Side-chain changes in a minibinder against a ChrR-like cupin domain-containing protein

The target is a eukaryotic ChrR-like cupin domain-containing protein, possibly a single domain of it: MKIHANWNAFAAVHFDAARYIPSPAYGVNRFMLDRIGSEKARATTIVQYQPNSKFPEHEHIGGEEFLVLQGTFKDQFGEFPAGTYVRNPIGSKHAPWVDDDGCTIMVKLLQMAETGEGTTSLHINTEKEKSNGTHHKFGTVLDLYKNASTGERVEMCWLKALSYFPEAVDAQGEELFVIAGTLLLGDEAFGPCGWLRIPPIGDVRRSTLRSGPEGAQVYRKTGHLSPSALAMEKIQISDDETN

The starting design is a 94-residue minibinder: SEEEKRRRFEKLLEEALDVLTEEEKLEFFKSIRVPGAKREAKEFYRNNKGYPGYKERQVKFFLSYIFENEELEMDLDELYELLKEFVEEAERRR

The predicted pose of the binder on its target:
């Protein structure tokens, strides 16, 4: 399956809850943002777990990172409420479950390089850590993850109302996911769960990007779409996968 | 219009889910020539068969391969005729 699978092209998705589709796993719905592959997929997806779902222990063969959007994600390492950023490195394992409230996450699968960082997971409650963010004219930026070898950077951004949102310094591709409020790309409005991906070559419309009248909370990932970063990914999805 | 073609296809799909066997559905996923579609469909049937809302979930699962997948090279008219052939063949076998 290929969905927005040209990393050199601009892509954007407006959220529509009617576009959730069932995954092959029962009790799991997916809203696919980008994807290449089938059983093994490099994917960015909004995932909705039904109440009281449990999953067997599994290994993250190409890495997993996600942001909890609603409810609480749980595994043997803890309980992670909405606003928590989780990074499960290549070779890490967990057996996750959710409670009566269910859980919704935004997840990126099979997008990590082997960097020698080991198998210890990272958990950041962004709501608790917001005060440690850097202040700018446009708002607050909290660093979540950075890797000098790949150039990869992950940030949580809280934008003031009607504020220009500048590109990250030395961005090599930029991916934006709206958690709260609105991002405006010119006159086009992206509400919660809206998603934009800007290729490494850039997009002329990026300079128009600003927050809406109530501001915005935005997940930002940069550097992961450069040709060198993509080539360093541990899992390479081939076009010759068969049915 | 494209919207009318989509509605016609979705109506046929709902009918097809009532008359096609699981094996015939898997052959349809193979016939659209999307890598991994048959294998992913087989996993879907293994995990979802017998649960509430199975037919609605099936419709959504089929439509993801048709309307969201960039690997699909068939248009709605071709997909309609292909699915219609599967339904007609299944009806002849009864």
């Amino acid at each position: 399956m290929k969905i927005h699978a040209n990393w050199n092209a601009f892509a954007a998705v407006h959220f529509d809850a009617a576009r959730y589709i069932p995954s092959p796993a029962y009790g799991v719905n997916r809203f696919m943002l980008d994807r290449i592959g089938s059983e093994k997929a490099r994917a960015t997806t909004i995932v909705q777990y039904q109440p009281n779902s449990k999953f067997p222990e599994h290994e993250h063969i190409g890495g997993e990172e996600f942001l909890v959007l609603q409810g609480t994600f749980k595994d043997q390492f803890g309980e992670f409420p909405a606003g928590t950023y989780v990074r499960n490195p290549i070779g890490s394992k967990h057996a996750p479950w959710v409670d009566d409230d269910g859980c919704t996450i935004m997840v990126k699968l099979l997008q990590m390089a082997e960097t020698g960082e080991g198998t210890t997971s990272l958990h950041i409650n962004t709501e608790k850590e917001k005060s440690n963010g850097t202040h700018h004219k446009f708002g607050t930026v909290l660093d979540l993850y950075k890797n000098a070898s790949t150039g990869e950077r992950v940030e949580m951004c809280w934008l003031k109302a009607l504020s220009y949102f500048p590109e990250a310094v030395d961005a090599q591709g930029e991916e934006l996911f709206v958690i709260a409020g609105t991002l405006l790309l010119g006159d086009e409005a992206f509400g919660p769960c809206g998603w934009l991906r800007i290729p490494p070559i850039g997009d002329v419309r990026r300079s128009t990007l600003r927050s809406g009248p109530e501001g915005a909370q935005v997940y930002r990932k940069t550097g992961h779409l450069s040709p060198s970063a993509l080539a360093m990914e541990k899992i390479q999805i081939s076009d010759d996968e068969t049915n | 219009s494209e919207e009318e073609k989509r509605r016609r296809f979705e109506k046929l799909l709902e009918e097809a889910l009532d008359v096609l066997t699981e094996e015939e559905k898997l052959e349809f996923f193979k016939s659209i020539r999307v890598p991994g579609a048959k294998r992913e469909a087989k996993e879907f049937y293994r995990n979802n068969k017998g649960y509430p809302g199975y037919k609605e979930r099936q419709v959504k699962f089929f439509l993801s391969y048709i309307f969201e997948n960039e690997e699909l090279e068939m248009d709605l008219d071709e997909l309609y005729e292909l699915l219609k052939e599967f339904v007609e063949e299944a009806e002849r076998r009864r």

All structures and binding outcomes here are computed, and none is measured.

The first variant is built from the starting design, with arginine in place of Lys11 and glutamine in place of Tyr51, and is predicted to be much the stronger binder. Position 11, in helix 1, has no lasting target contact with either side chain. In its loop, Gln51 rests against target Tyr26, as the tyrosine did. Elsewhere, binder Pro35 and Glu40 gain contacts with target Ser38, and binder Arg57 leaves target Tyr26 to hydrogen-bond with Asn29. Neither change can be credited alone. Both enter the template, the best design so far, on which each new variant is built.

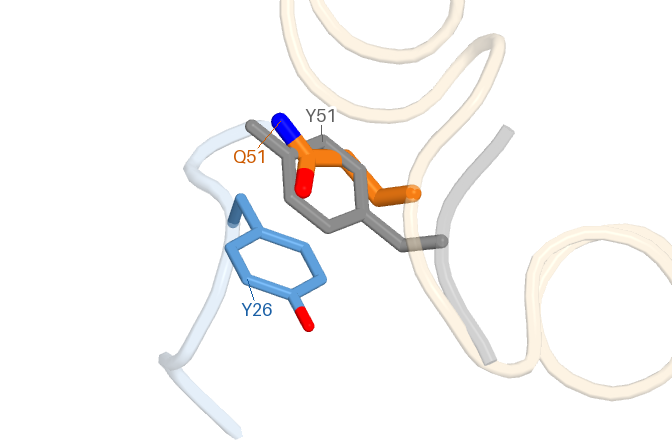
Glutamine (orange) in place of Tyr51 (gray), beside target Tyr26 (blue). These views use one predicted model apiece and draw its polar contacts as dashes; only those that persist from model to model count as bonds in the text.

According to the prediction, tryptophan in place of Gln51 makes binding far worse than the template's. The glutamine lay against target Tyr26, whereas this variant cannot be placed reliably on the target. A bulky aromatic ring may suit this loop less than a flexible polar side chain does.

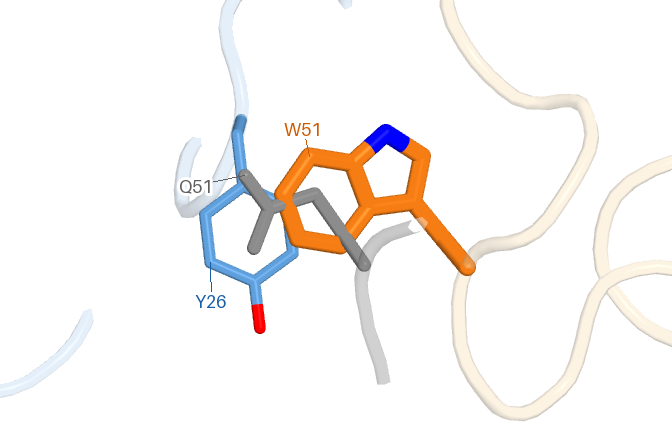
Tryptophan in place of Gln51, with target Tyr26.

With tyrosine in place of Lys38, in helix 3, the modelled affinity is far lower than the template's. Lys38 touched Asn243, the last residue of the target chain, while the tyrosine finds no stable partner. Binder Asn48 also loses contact with target Tyr26. A flexible, positive side chain may be the better match for this acidic tail.

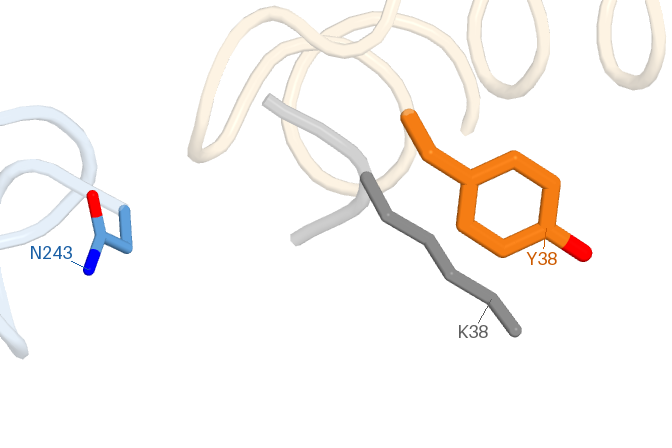
Tyrosine in place of Lys38, with target Asn243.

The variant with leucine in place of loop residue Glu71 is computed to be a weaker binder than the template. Leucine still lies against target Met1 and Lys2, but its hydrocarbon side chain cannot repeat the glutamate's hydrogen bond to the Met1 backbone. Neighboring binder Glu70 also loses its bond to target Ala5. Packing alone appears a poor substitute for polar contact here.

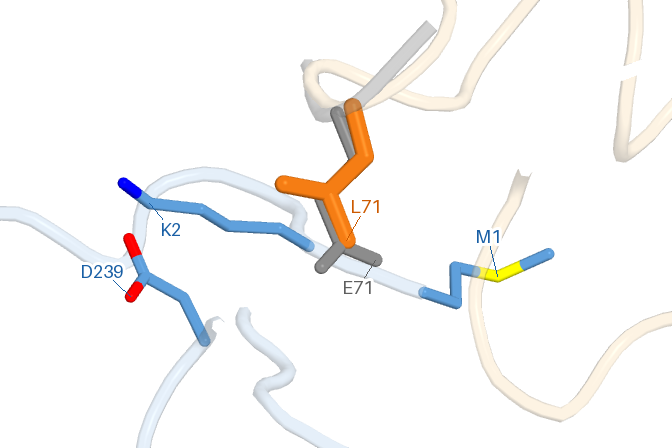
Leucine in place of Glu71, with target Met1, Lys2 and Asp239.

In the prediction, a variant with threonine in place of Pro35 and tyrosine in place of Asn69, both in loops, binds worse than the template. Thr35 gives up the proline's contacts with target Ser38 and Glu241. Tyr69 reaches the hydrophobic target residues Ile3, Ile21 and Met32, but abandons the asparagine's contact with Met1 and its hydrogen bond to the Lys2 backbone. The new packing seemingly fails to repay these losses, although either change could be responsible.

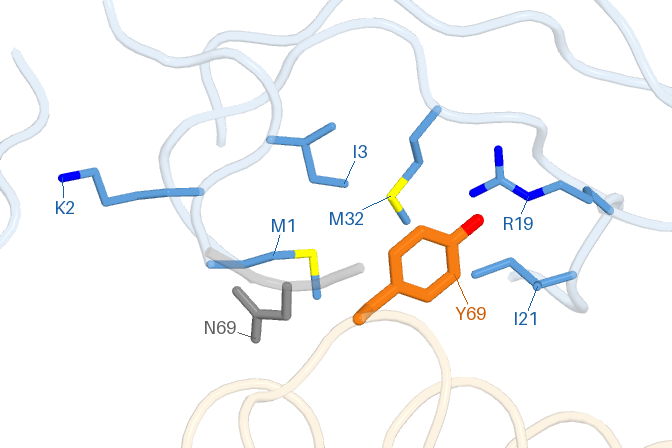
Tyrosine in place of Asn69, with target Met1, Lys2, Ile3, Ile21 and Met32.

Aspartate in place of Gly36, together with tyrosine in place of Arg57, gives a far lower expected affinity than the template's. Gly36, in a loop, only grazed target Ser38 and Glu241, while Arg57, in helix 4, lay against target Pro22 and hydrogen-bonded to Asn29. No dependable arrangement emerges for the variant. A negative charge near the acidic tail and the loss of arginine's long hydrogen-bond donor are both possible causes.

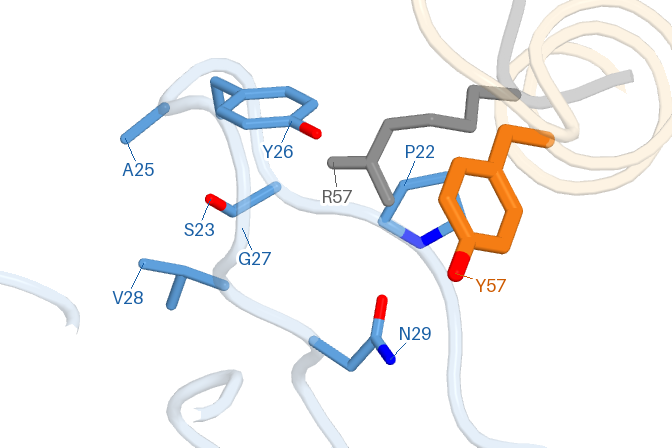
Tyrosine in place of Arg57, with target Pro22, Tyr26, Asn29 and nearby residues.

Built with isoleucine in place of both Glu40 and Phe44, the next variant is predicted to be a far weaker binder than the template. Both helix 3 residues touched target Pro24. The phenylalanine also covered target Pro22, and the glutamate met target Ser38 and formed a salt bridge with Arg30. The variant's binding mode is uncertain. Beta-branched isoleucine offers neither a charge nor a flat ring, but the two effects cannot be separated.

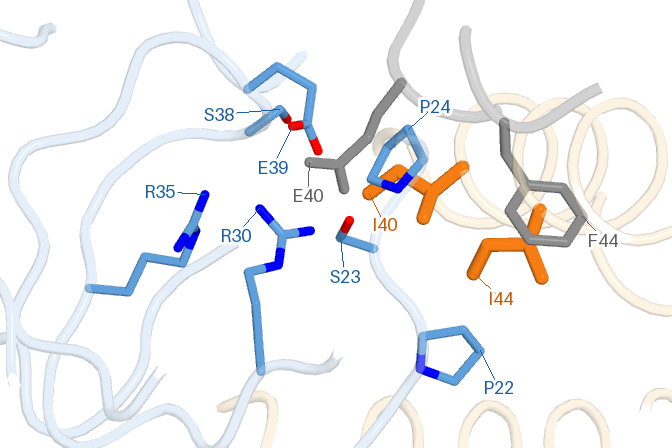
Isoleucine in place of Glu40 and Phe44, with target Pro22, Pro24, Arg30 and Ser38.

According to the prediction, a variant with aspartate in place of Glu14 and histidine in place of Asn48 binds better than the template. Position 14, in helix 1, has no persistent target contact before or after. His48, in helix 3, keeps the asparagine's contact with target Tyr26 and its hydrogen bond to the Pro24 backbone, and adds one to the Ser23 backbone. Binder Arg57 returns from target Asn29 to Tyr26. A closer fit to this loop is plausible, though the histidine is not tested alone. Both changes join the template.

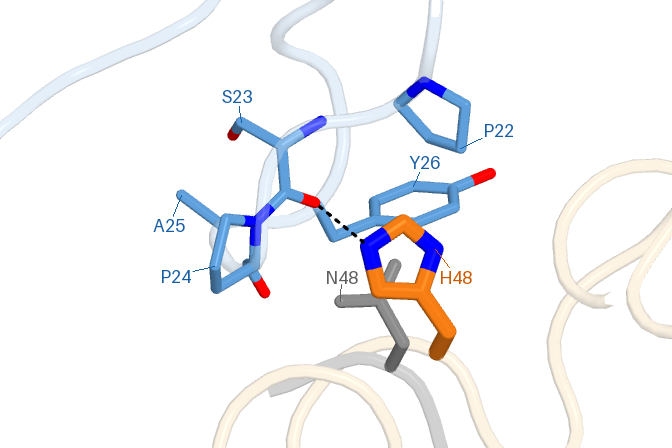
Histidine in place of Asn48, with the target loop from Pro22 to Tyr26.

With tryptophan in place of Ser64, in helix 4, the computed affinity falls far below that of the new template. Serine touched only target Ile21, whereas tryptophan also reaches Met1, Ile3 and Met32. Binder Pro35 loses its backbone bond to target Ser38, but the contacts do not readily explain so large a decline. The ring may crowd a space better suited to a small residue.

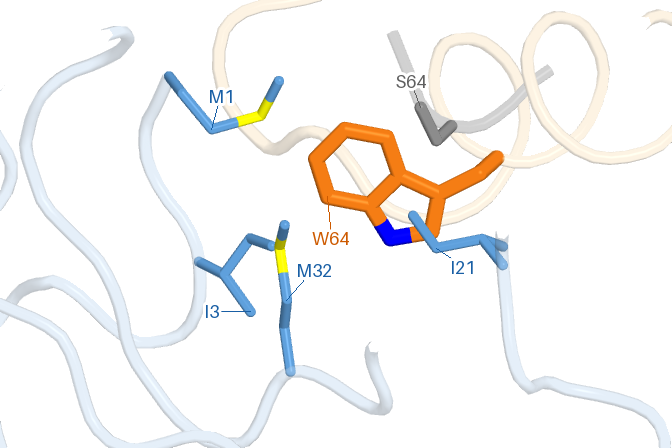
Tryptophan in place of Ser64, with target Met1, Ile3, Ile21 and Met32.

A variant carrying glutamine in place of His48 and phenylalanine in place of Tyr65 is modelled as a weaker binder than the template. Gln48 still touches target Tyr26 and bonds to the Ser23 backbone, but its other hydrogen bond moves from Pro24 to Ala25. Phe65, in helix 4, meets target Met1 as the tyrosine did. The shifted bond or the missing hydroxyl could matter, and these similar contacts do not settle which.

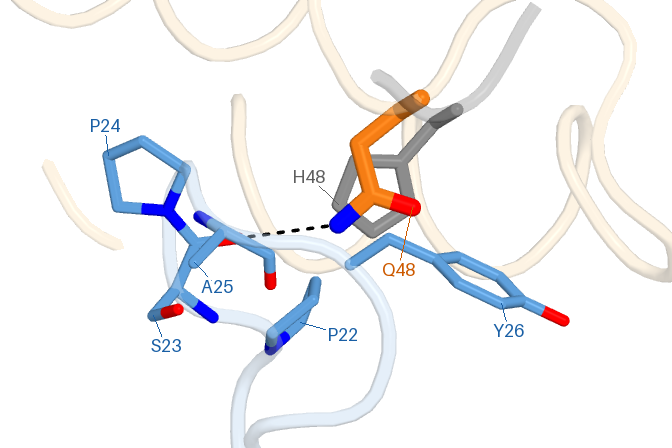
Glutamine in place of His48, with target Ser23, Pro24, Ala25 and Tyr26.

The prediction for asparagine in place of Phe44 is far worse binding than the template's. The phenylalanine lay across target Pro22 and Pro24, and without it no trustworthy complex is obtained. Aromatic faces pack well against proline rings, and this single change suggests that a small polar amide cannot supply the surface needed there.

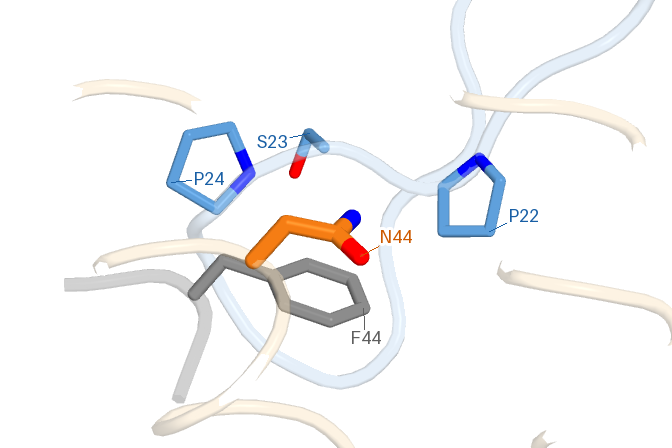
Asparagine in place of Phe44, with target Pro22, Ser23 and Pro24.

For tryptophan in place of Val34 combined with threonine in place of Gly36, the expected affinity is lower than the template's. Valine brushed target Met1 and Asn243, and the much larger tryptophan only brushes Asn243. Where glycine made a backbone hydrogen bond to Asn243, threonine bonds through both backbone and side chain and also touches target Ser38. Binder Pro35 and Glu40 lose their bonds to target Ser38 and Arg30, respectively. These mixed shifts give no clear cause, though the loop may favor glycine's flexibility.

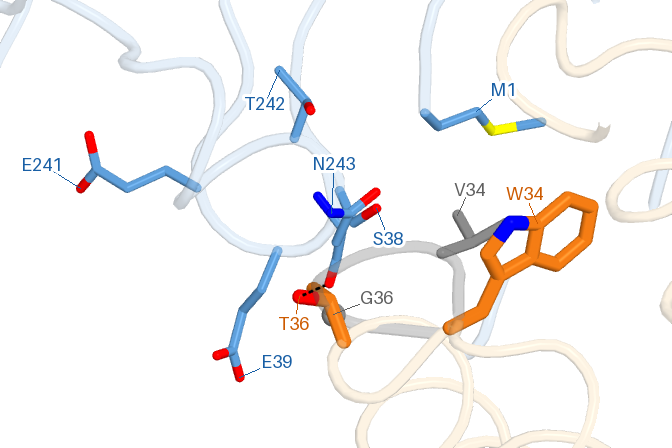
Tryptophan in place of Val34 and threonine in place of Gly36, with target Met1, Ser38 and Asn243.

With tyrosine in place of Phe29 and histidine in place of Asn69, the template becomes a much weaker binder in the model. Phe29, in helix 2, had no regular target contact, while Asn69 touched target Met1 and bonded to the Lys2 backbone. The variant has no well-defined position on the target. Histidine may fit poorly where the smaller amide sat, or the added hydroxyl may disturb the binder's own packing.

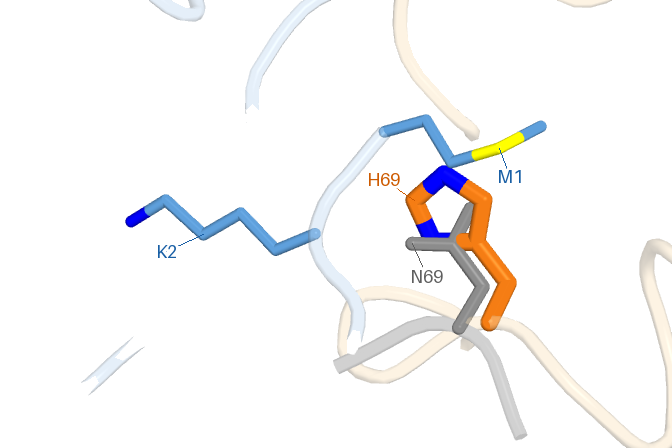
Histidine in place of Asn69, with target Met1 and Lys2.

According to the prediction, the variant with lysine in place of loop residue Glu68 binds far worse than the template. The glutamate formed a salt bridge with target Arg19. Lysine touches target Ile3 and Ile21 but brings a positive charge close to that arginine. The binder shifts on the target, and its Glu40 leaves target Pro24 and Arg30 for the Met1 backbone. Turning attraction into repulsion is the likely cause.

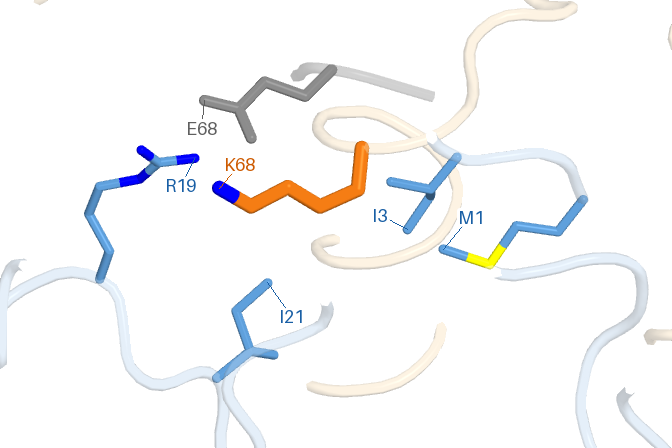
Lysine in place of Glu68, with target Met1, Ile3, Arg19 and Ile21.

Leucine in place of Gly36, paired with tyrosine in place of Glu70, leaves the computed affinity far below the template's. Leu36 loses the backbone hydrogen bond to target Asn243 and scarcely reaches that residue. Tyr70, also in a loop, stays against target Lys2 and Ile3 but lacks the glutamate's hydrogen bonds to the backbone of Lys2, His4 and Ala5. Binder Asn69 lets go of target Met1 and Lys2 as well. Losing this network probably contributes, though the leucine may share the blame.

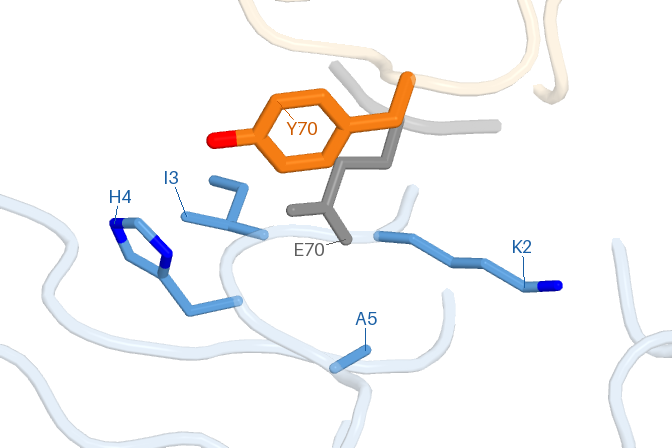
Tyrosine in place of Glu70, with target Lys2, Ile3, His4 and Ala5.

The variant built with valine in place of Glu71 is predicted to be a weaker binder than the template. Valine keeps the contact with target Lys2 but loses the hydrogen bond to the Met1 backbone, and other contacts are unchanged. Leucine lost the same bond, which supports the inference that this position needs a hydrogen-bonding side chain.

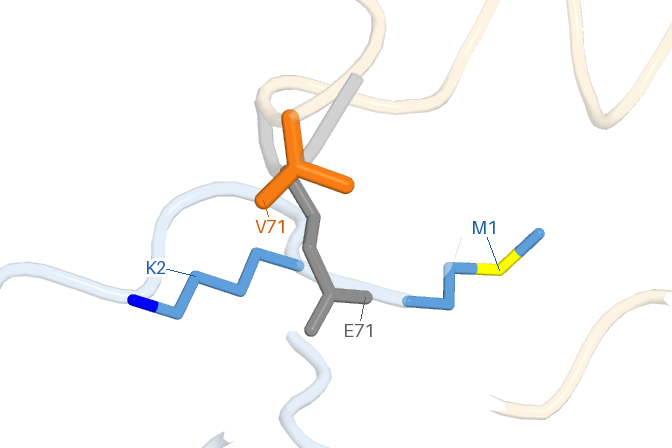
Valine in place of Glu71, with target Met1 and Lys2.

In the prediction, the variant with glutamine in place of Pro35 binds better than the template. Proline touched target Thr242 and made a backbone hydrogen bond to Ser38. Glutamine drops that bond but lies against both Glu241 and Thr242. A long polar side chain may follow the target's tail better than proline or the short threonine tried earlier. The salt bridge from binder Glu40 to target Arg30 also disappears, so neither it nor the Ser38 bond seems essential. The change is kept.

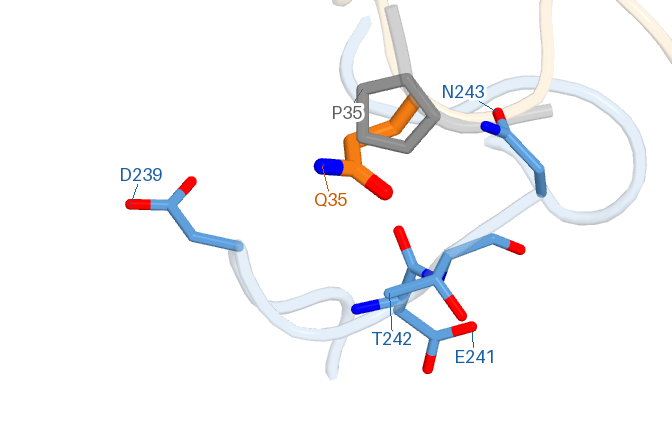
Glutamine in place of Pro35, with target Asp239, Glu241, Thr242 and Asn243.

This last variant is the best overall and is predicted to bind far better than the starting design, with a confidently modelled interface. It carries Arg11, Asp14, Gln35, His48 and Gln51: SEEEKRRRFERLLDEALDVLTEEEKLEFFKSIRVQGAKREAKEFYRNHKGQPGYKERQVKFFLSYIFENEELEMDLDELYELLKEFVEEAERRR

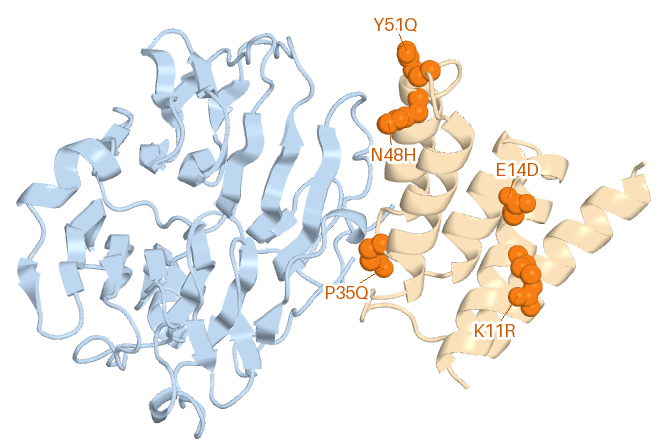
The final complex, with the target pale blue, the binder pale orange and the side chains that differ from the start as orange spheres.

The predictions favor a binder that holds both the target loop from Ile21 to Tyr26 and the target's first few residues. At the loop, they favor an aromatic ring at binder position 44 over Pro22 and Pro24, and a small residue at 64 beside Ile21. Histidine at 48, bonding to the loop's backbone, and glutamine at 51, against Tyr26, also appear favorable, although each arrived with a second change. Binder Glu40 and Arg57 touch the same loop and were replaced only in paired changes, both unfavorable.

Near the start of the target chain, the predictions favor a polar binder loop, with a negative charge at 68 facing target Arg19, and with Asn69, Glu70 and Glu71 hydrogen-bonding to the target backbone. Near the target's acidic tail, they favor glutamine at binder position 35, lysine over tyrosine at 38 and, less certainly, glycine at 36. They disfavor a positive charge at 68, tryptophan at 51 or 64, and trading hydrogen bonds to the target backbone for hydrophobic bulk, even when the larger side chain touches more of the target.